Q: The target is a bacterial four-helix bundle protein: MTEKELFIKNFKNRTKKFAVDIIALCDSLKESKATPVVTYQLIKSSSSTGANYRAACRARSKSEFFSKICIVVEEADESEYWLEIINDANLSNNKEELSRLTQEANEITKIMAKAKNSTYGK

The starting nanobody, numbered sequentially, is: QVQLQESGGGLVQAGGSLRLSCAASGTSISTYIMGWYRQAPGKERELVAGITTDGDADYADSVKSRFTISRDNAKNTVYLQMNSLKPEDTAVYYCAAREGDSYSFKYWGQGTQVTVSS

Here is the predicted structure of the unmutated complex.
């Protein structure tokens, strides 16, 4: 067991928990014409974040790893966007959880952006 | 900044048990990956157990099934239960912490001596 392996184990768990928590938030949203559309997009992007991170961890080359990490960054950032839409359109009564998940999406994006930038050095 | 202090070391006969504690202060460890390292005289420091922020544990092969790492975030404390101790387990044991966005442990305790006699 290495320090890198422990980080990977932790981040796989973190991104999975993020997606599960998003599903719970989406189940609690107000009924509106927008809710089904936003729910679909947000669940998709948040689930894709974790799925592509797992794929990155199985990459067979540095080039493949970089490509998958780029997708993780994009999907996490898109998840933050949909959470902002939920907030600005007043689709959630649970403002505390919405704020927490918005911050979590932002943090996942930043962590993965660091991983992306360090793949080829500096 | 997190400060870490180990306790629970001592002298024990082979086959015995000890429980190490690592009390953290300065910040909550709930967002930290925690680990236990050991260093025997003349040897390099070895990561023997690690635990994720959500409580998922991993171990070095040499201690697997004998050692158990756990965390109690409410008490800001990490534990290492050491069973079936062997003379080869004799070392200084260090608690370590790392932030979730770091690949290496940044914060370290001062260490606690564990001595296993035959």
């Amino acid at each position: 067991m290495t320090e890198k392996e422990l980080f990977i184990k932790n981040f796989k768990n973190r991104t999975k928990k993020f997606a599960v928590d998003i599903i719970a938030l989406c189940d609690s949203l107000k009924e509106s014409k927008a809710t089904p559309v936003v729910t679909y997009q947000l669940i998709k992007s948040s689930s894709s974040t974790g799925a592509n991170y797992r794929a990155a961890c199985r990459a067979r080359s540095k080039s493949e790893f970089f490509s998958k990490i780029c997708i993780v960054v994009e999907e996490a950032d898109e998840s933050e966007y949909w959470l902002e839409i939920i907030n600005d359109a007043n689709l959630s009564n649970n403002k505390e959880e919405l704020s927490r998940l918005t911050q979590e999406a932002n943090e996942i994006t930043k962590i993965m952006a660091k991983a992306k930038n360090s793949t080829y050095g500096k | 900044q997190v400060q870490l202090q180990e306790s629970g070391g001592g002298l024990v006969q082979a086959g015995g048990s000890l429980r190490l504690s690592c009390a953290a202060s300065g910040t909550s460890i709930s967002t930290y990956i925690m680990g236990w390292y050991r260093q025997a005289p003349g040897k390099e420091r070895e990561l023997v157990a690690g635990i994720t922020t959500d409580g998922d544990a991993d171990y070095a092969d040499s201690v697997k099934s004998r050692f158990t790492i756990s965390r109690d975030n409410a008490k800001n404390t990490v534990y290492l239960q050491m069973n079936s101790l062997k003379p080869e387990d004799t070392a200084v044991y260090y608690c370590a912490a790392r932030e979730g966005d770091s690949y290496s442990f940044k914060y370290w305790g001062q260490g606690t001596q564990v001595t296993v006699s035959s």

All structures here, and all verdicts on whether binding rises, falls or holds, are computed rather than measured.

What does Asp56→Asn + Asp58→Glu do in the first trial?

A: It is predicted to destabilize the complex greatly. In the binder's CDR2, Asp56 lies against target Lys9 and hydrogen-bonds to Asn13, while Asp58 touches target Met1 and Lys9. The variant cannot be placed reliably, but removing one negative charge and shifting another may spoil the match to the positive lysine.

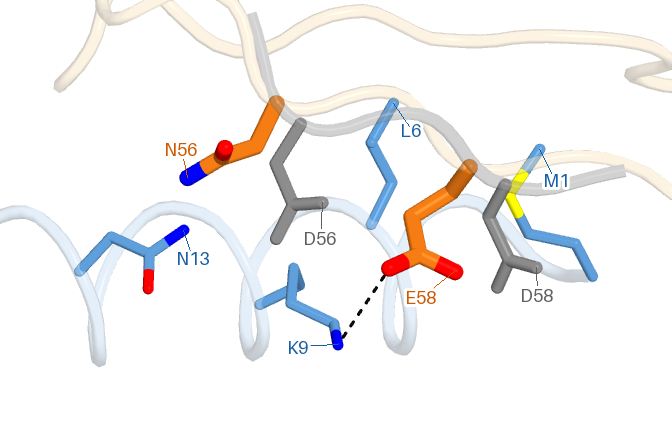
Asp56→Asn + Asp58→Glu near target Met1, Lys9 and Asn13, with old side chains gray, new ones orange and target residues blue. Dashes in these pictures mark polar contacts in a single prediction; the description keeps to bonds found in a majority of the models.

Q: What about Ile51→Val + Thr52→Leu, also in CDR2?

A: The pair is predicted to bind much worse. Ile51 only grazes target Leu6, whereas Thr52 rests on Lys9 and Asn10. With no dependable model of the new complex, neither substitution can be singled out.

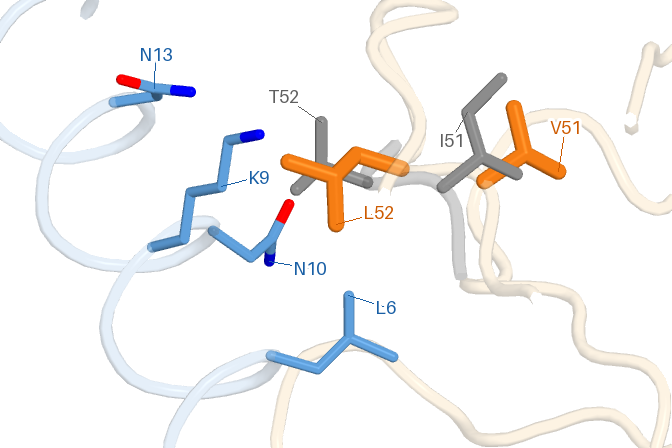
Ile51→Val + Thr52→Leu beside target Leu6, Lys9 and Asn10.

Q: And Asp58→Glu + Ser104→Glu?

A: The calculation disfavors it, and the binding geometry is uncertain. Glutamate keeps the charge at 58 but lengthens the side chain. Ser104, in CDR3, brushes target Glu3, so an acid there might be repelled.

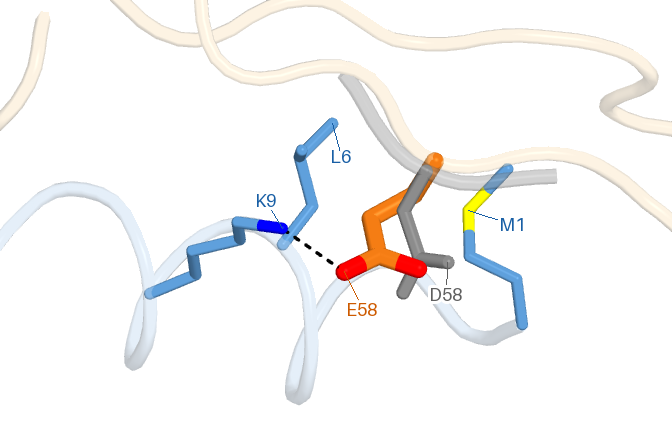
Asp58→Glu with target Met1, Leu6 and Lys9.

Q: How does Asp58→Gly + Tyr103→Phe fare?

A: It is computed to be unfavorable. Glycine removes the side chain that meets target Met1 and Lys9, while phenylalanine strips the hydroxyl from the CDR3 ring lying on target Phe7. No trustworthy pose shows which matters.

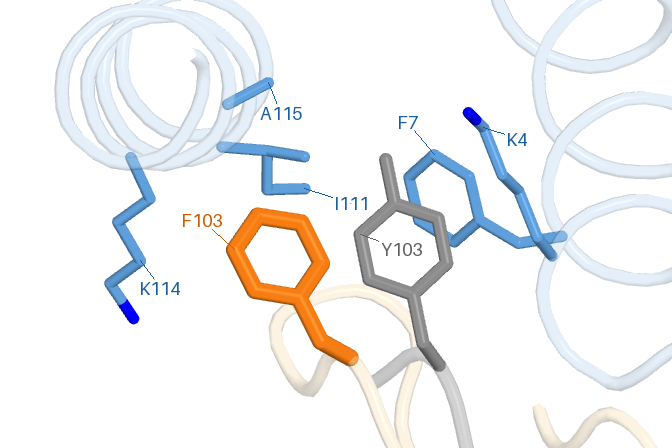
Tyr103→Phe with target Lys4, Phe7 and Ile111.

Q: What comes of Thr53→Leu + Asp58→Tyr?

A: Predicted binding is far worse. Thr53, in CDR2, hydrogen-bonds to target Asn10 through both backbone and side chain. Leucine cannot make the side-chain bond, and tyrosine removes the acid near Lys9. Either could hurt, though the variant's placement is unresolved.

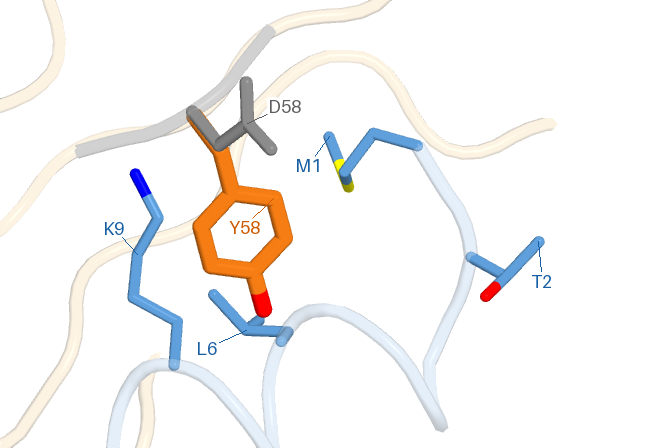
Asp58→Tyr, overlaid on the earlier pose, with target Met1, Leu6 and Lys9.

Q: In CDR3, what does Arg98→Leu + Gly100→Tyr do?

A: It is predicted to stabilize the complex, and it becomes the running best. Leu98 gives up arginine's hydrogen bond to the backbone of target Glu3 but stays against Phe7. Where Gly100 merely skimmed Phe7, tyrosine reaches target Ile111, and binder Asp101 shifts from Ile111 to a backbone hydrogen bond with Lys114. Covering more nonpolar surface may explain the gain.

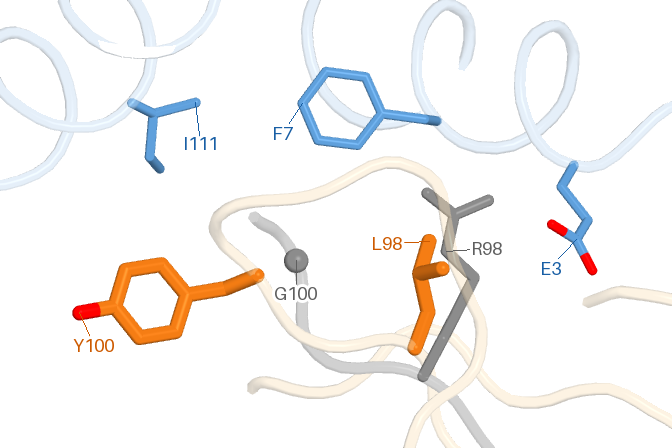
Arg98→Leu + Gly100→Tyr among target Glu3, Phe7 and Ile111.

Q: Building on that, what about Tyr103→Gly + Phe105→Asn?

A: The calculation favors it, so both substitutions carry forward. Tyr103 lay on target Lys4 and Phe7, and Phe105 on Glu3 and Leu6; neither replacement keeps a lasting contact. Instead, binder Lys106 forms a salt bridge with Glu3, Asp101 returns to Ile111, and Asp54 settles against Asn13. Shedding the rings may let CDR3 seat differently.

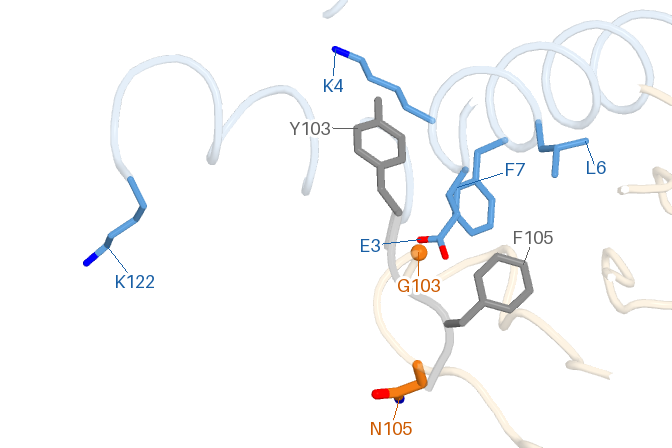
Tyr103→Gly + Phe105→Asn near target Glu3, Lys4, Leu6 and Phe7.

Q: What happens with Ile33→Gln + Tyr100→Gln?

A: This is computed to be strongly unfavorable. Ile33, in CDR1, sits on target Leu6 and Asn10, and Tyr100 now on Phe7. Gln33 hydrogen-bonds to the Leu6 backbone, and Gln100 to Phe7, Asn10 and Arg14, while binder Asp101 leaves Ile111. The new bonds may not repay the cost of taking polar amides out of water and into a partly nonpolar patch.

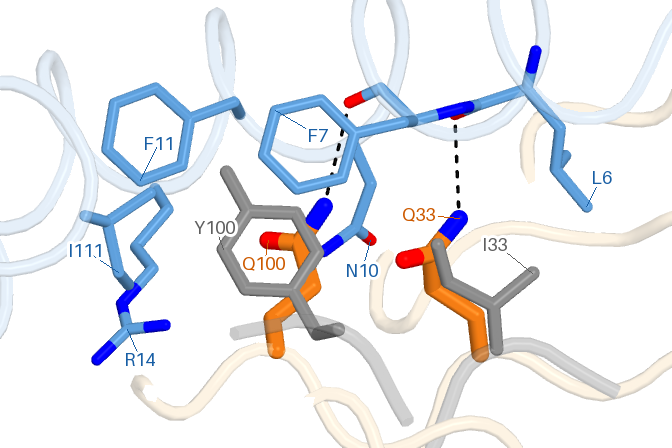
Ile33→Gln + Tyr100→Gln with target Leu6, Phe7, Asn10 and Arg14.

Q: And Asp54→His + Asp56→Gly + Glu99→Tyr?

A: The variant is predicted to bind worse. In CDR2, His54 preserves the hydrogen bond to target Asn13 and reaches Lys17, but Gly56 loses its own bond to Asn13 and scarcely meets Lys9. Position 99 has no persistent contact either way, and binder Asp101 again leaves Ile111. Losing acids beside target lysines plausibly contributes.

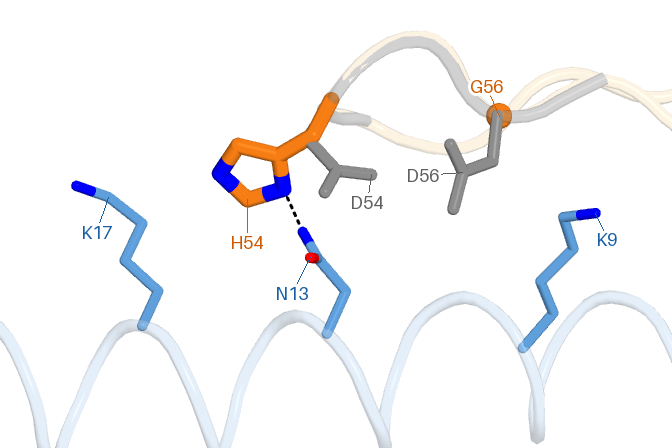
Asp54→His + Asp56→Gly near target Lys9, Asn13 and Lys17.

Q: How does Thr52→Leu + Tyr100→Leu compare?

A: Predicted binding is essentially unchanged, and the running best stays. Leu52 adds target Leu6 to threonine's contacts, while Leu100 exchanges tyrosine's packing on Phe7 for glancing touches. Binder Asp56 trades its Asn13 bond for a salt bridge with Lys9. Gains and losses may cancel, and leucine evidently can fit at 52.

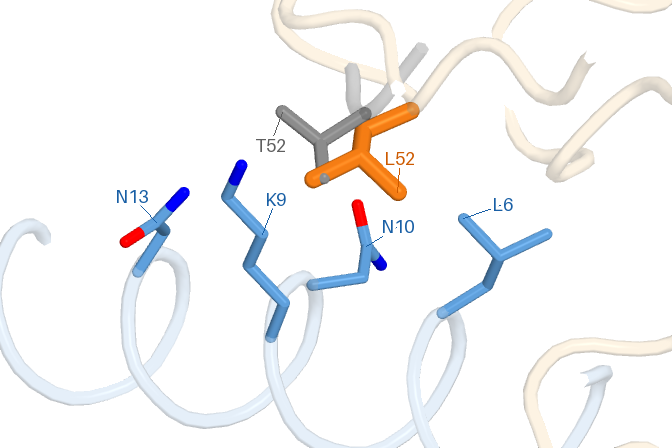
Thr52→Leu with target Leu6, Lys9, Asn10 and Asn13.

Q: What about Thr52→Ala + Asp58→Arg?

A: It is heavily disfavored by the calculation and yields no reliable pose. Alanine offers less surface to target Lys9 and Asn10, and arginine reverses the charge of a residue lying on Met1, probably unwelcome so near Lys9.

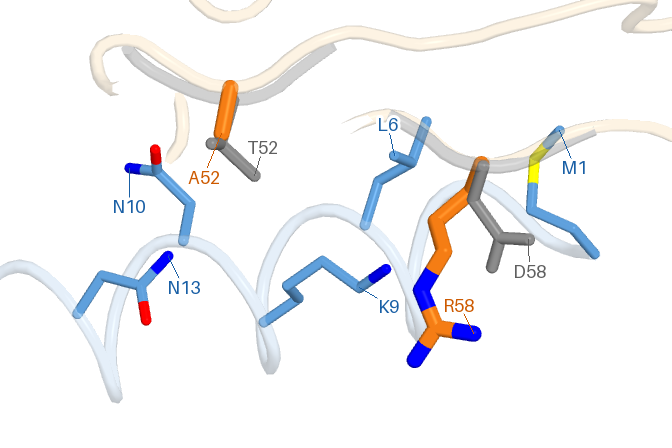
Thr52→Ala + Asp58→Arg, overlaid on the earlier pose, near target Met1, Lys9 and Asn10.

Q: What does Ser30→Arg + Leu98→Met + Asn105→Phe do?

A: It is computed to be favorable and takes over as the running best. Leu98 and Asn105 had no stable contacts. Met98 now lies against target Glu3 and Phe7, while the restored Phe105 covers Glu3 and Leu6 and makes a backbone hydrogen bond to Glu3. This packing seems to outweigh the loss of binder Lys106's salt bridge. Position 30, in CDR1, stays clear of the target.

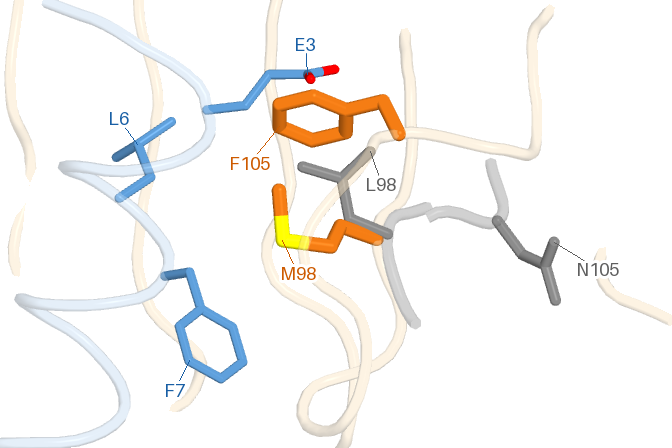
Leu98→Met + Asn105→Phe with target Glu3, Leu6 and Phe7.

Q: From there, what about Tyr100→Leu + Phe105→Arg?

A: The pair is predicted to destabilize the complex. In the running best, Tyr100 rests on target Arg14 and hydrogen-bonds to Glu107, whereas leucine only brushes its surroundings. Arg105 fails to replace the ring's contacts with Glu3 and Leu6. Binder Lys106 regains its salt bridge, apparently without making up the difference.

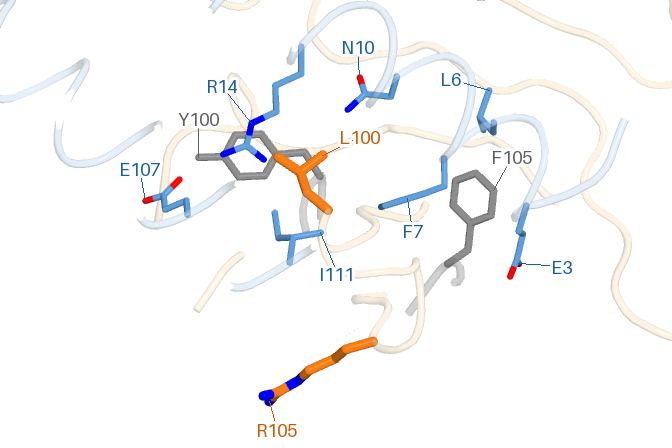
Tyr100→Leu + Phe105→Arg with target Glu3, Leu6, Arg14 and Glu107.

Q: And Gly50→Ala + Tyr59→Ile + Phe105→Tyr?

A: Binding is predicted to be much worse. In CDR2, Gly50 lightly touches target Met1 and Leu6, and Tyr59 grazes Met1. A methyl at 50 or a hydroxyl at 105 could crowd the region around Leu6, but the pose is too uncertain to tell.

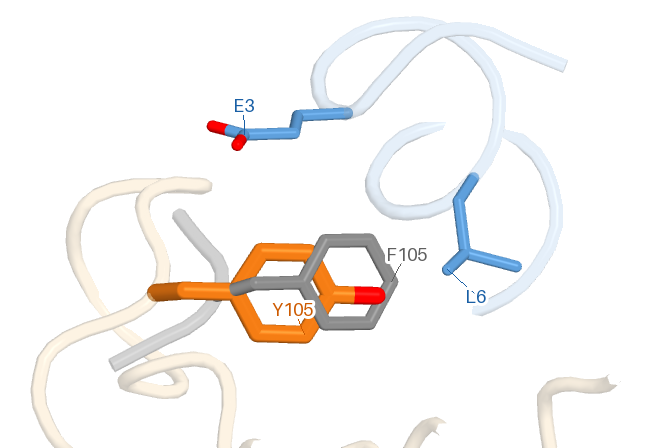
Phe105→Tyr beside target Glu3 and Leu6.

Q: How does Thr52→Trp + Gly103→Ser fare?

A: The calculation strongly disfavors it, without settling on a pose. Tryptophan may be too bulky against target Lys9 and Asn10, even though leucine can fit. Serine also adds a side chain where Gly103 skims target Glu3 and Phe7.

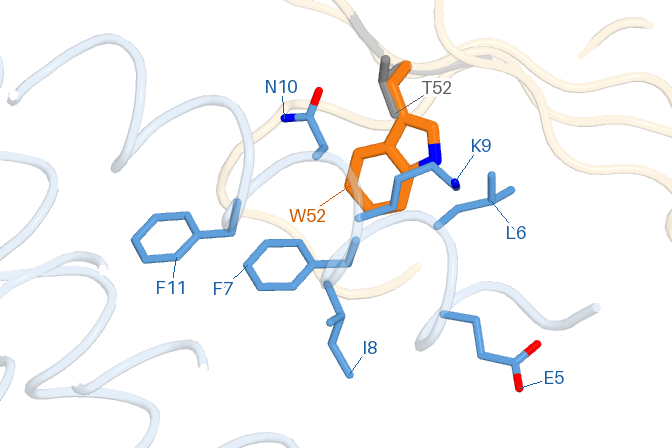
Thr52→Trp, overlaid on the earlier pose, with target Leu6, Lys9 and Asn10.

Q: What about Thr53→Ser + Ser102→Phe?

A: It is computed to be unfavorable. Ser53 retains threonine's hydrogen bonding to target Asn10. In CDR3, Ser102 just reached target Phe7 and phenylalanine finds no steady partner, while binder Ile33 gains contact with Phe7. These contacts do not explain the decline.

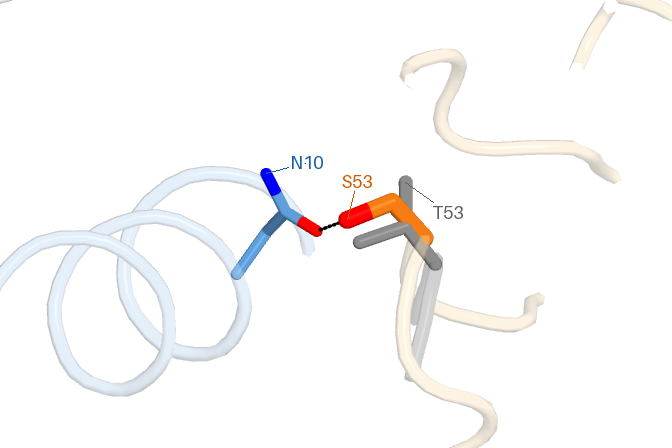
Thr53→Ser beside target Asn10.

Q: And Asp58→Tyr + Ser102→Tyr?

A: A large destabilization is predicted. Tyr58 adds target Leu6 to its contacts with Met1 and Lys9, but binder Thr52 and Asp56 both lose their packing on Lys9. Tyr102 does not engage the target. The ring at 58 may disturb the lysine's fit while removing a complementary charge.

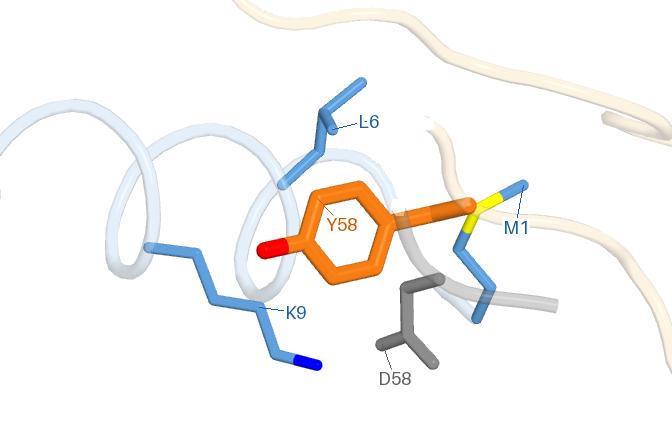
Asp58→Tyr with target Met1, Leu6 and Lys9.

Q: What does Thr52→Arg + Tyr100→Asn + Ser102→Lys do?

A: It is predicted to bind far worse. Arg52 keeps threonine's contacts but puts positive charge beside target Lys9, and Lys102 does the same near Lys114. Asn100 hydrogen-bonds to Arg14 but abandons Glu107. Binder Asp58 gains a salt bridge with Lys9, yet the hydrogen bonds from framework Tyr37 to Glu3 and from Asp56 to Asn13 disappear. Charge repulsion is a likely contributor.

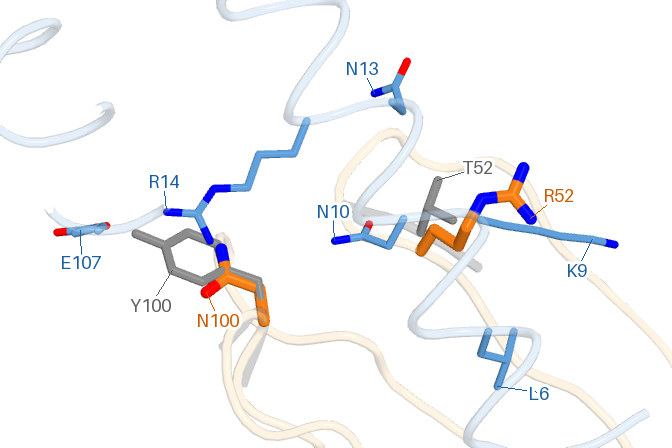
Thr52→Arg + Tyr100→Asn near target Lys9, Asn10, Arg14 and Glu107.

Q: What about Tyr100→Arg + Ser102→Gln?

A: The calculation favors it, making it the running best. Arg100 lies along target Arg14 as tyrosine did and replaces the hydrogen bond to Glu107 with a salt bridge, which may offset the neighboring positive charge. Gln102 only brushes target Phe7 and Lys114, though its share cannot be separated.

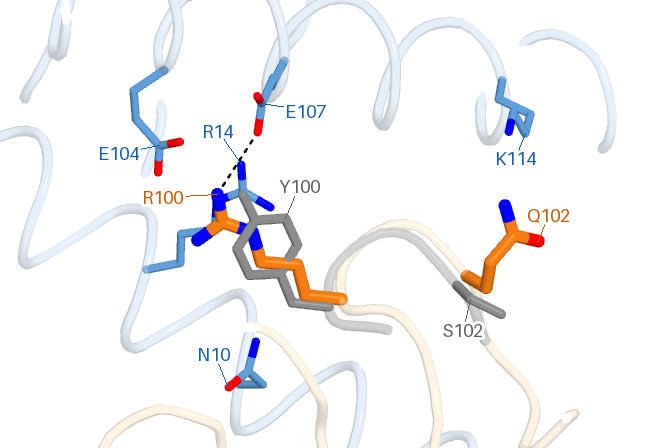
Tyr100→Arg + Ser102→Gln with target Arg14, Glu107 and Lys114.

Q: Which design is best overall?

A: That last one, which is predicted to bind far better than the start and has a confidently modelled interface. It carries Ser30→Arg + Arg98→Met + Gly100→Arg + Ser102→Gln + Tyr103→Gly.

Its sequence is: QVQLQESGGGLVQAGGSLRLSCAASGTSIRTYIMGWYRQAPGKERELVAGITTDGDADYADSVKSRFTISRDNAKNTVYLQMNSLKPEDTAVYYCAAMERDQGSFKYWGQGTQVTVSS

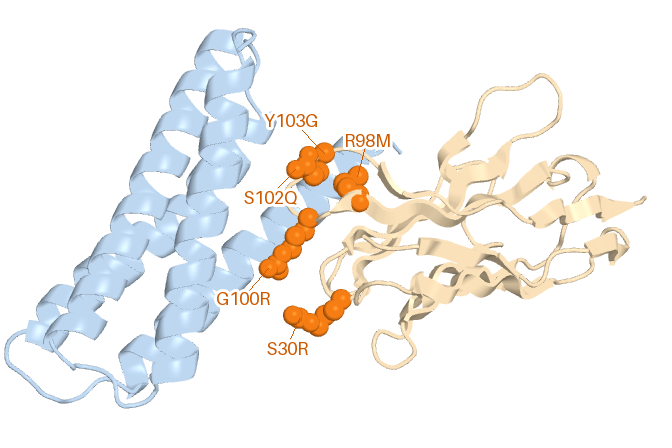
The final complex, with the target pale blue, the binder pale orange and side chains that differ from the start as orange spheres.

Q: What does this target want from a binder?

A: Around target Lys9, Asn10 and Asn13, the predictions favor the original polar CDR2: compact Thr52, hydrogen-bonding Thr53, and aspartates at 54, 56 and 58. Every variant replacing Asp58 is disfavored, though each has other substitutions too.

Over target Glu3, Leu6 and Phe7, they favor nonpolar side chains at binder Ile33, Met98 and Phe105, with glycine at 103. Framework Tyr37 hydrogen-bonds to Glu3, and Leu47 covers target Met1 and Thr2. Position 100 appears to suit a long side chain that lies along target Arg14 and pairs with Glu107, while binder Asp101 rests on Ile111.

The predictions argue against positive charge near target Lys9, very bulky residues at binder position 52, aromatic rings at 102, and trading nonpolar packing for amide hydrogen bonds. Because the substitutions come in groups, these preferences remain inferences.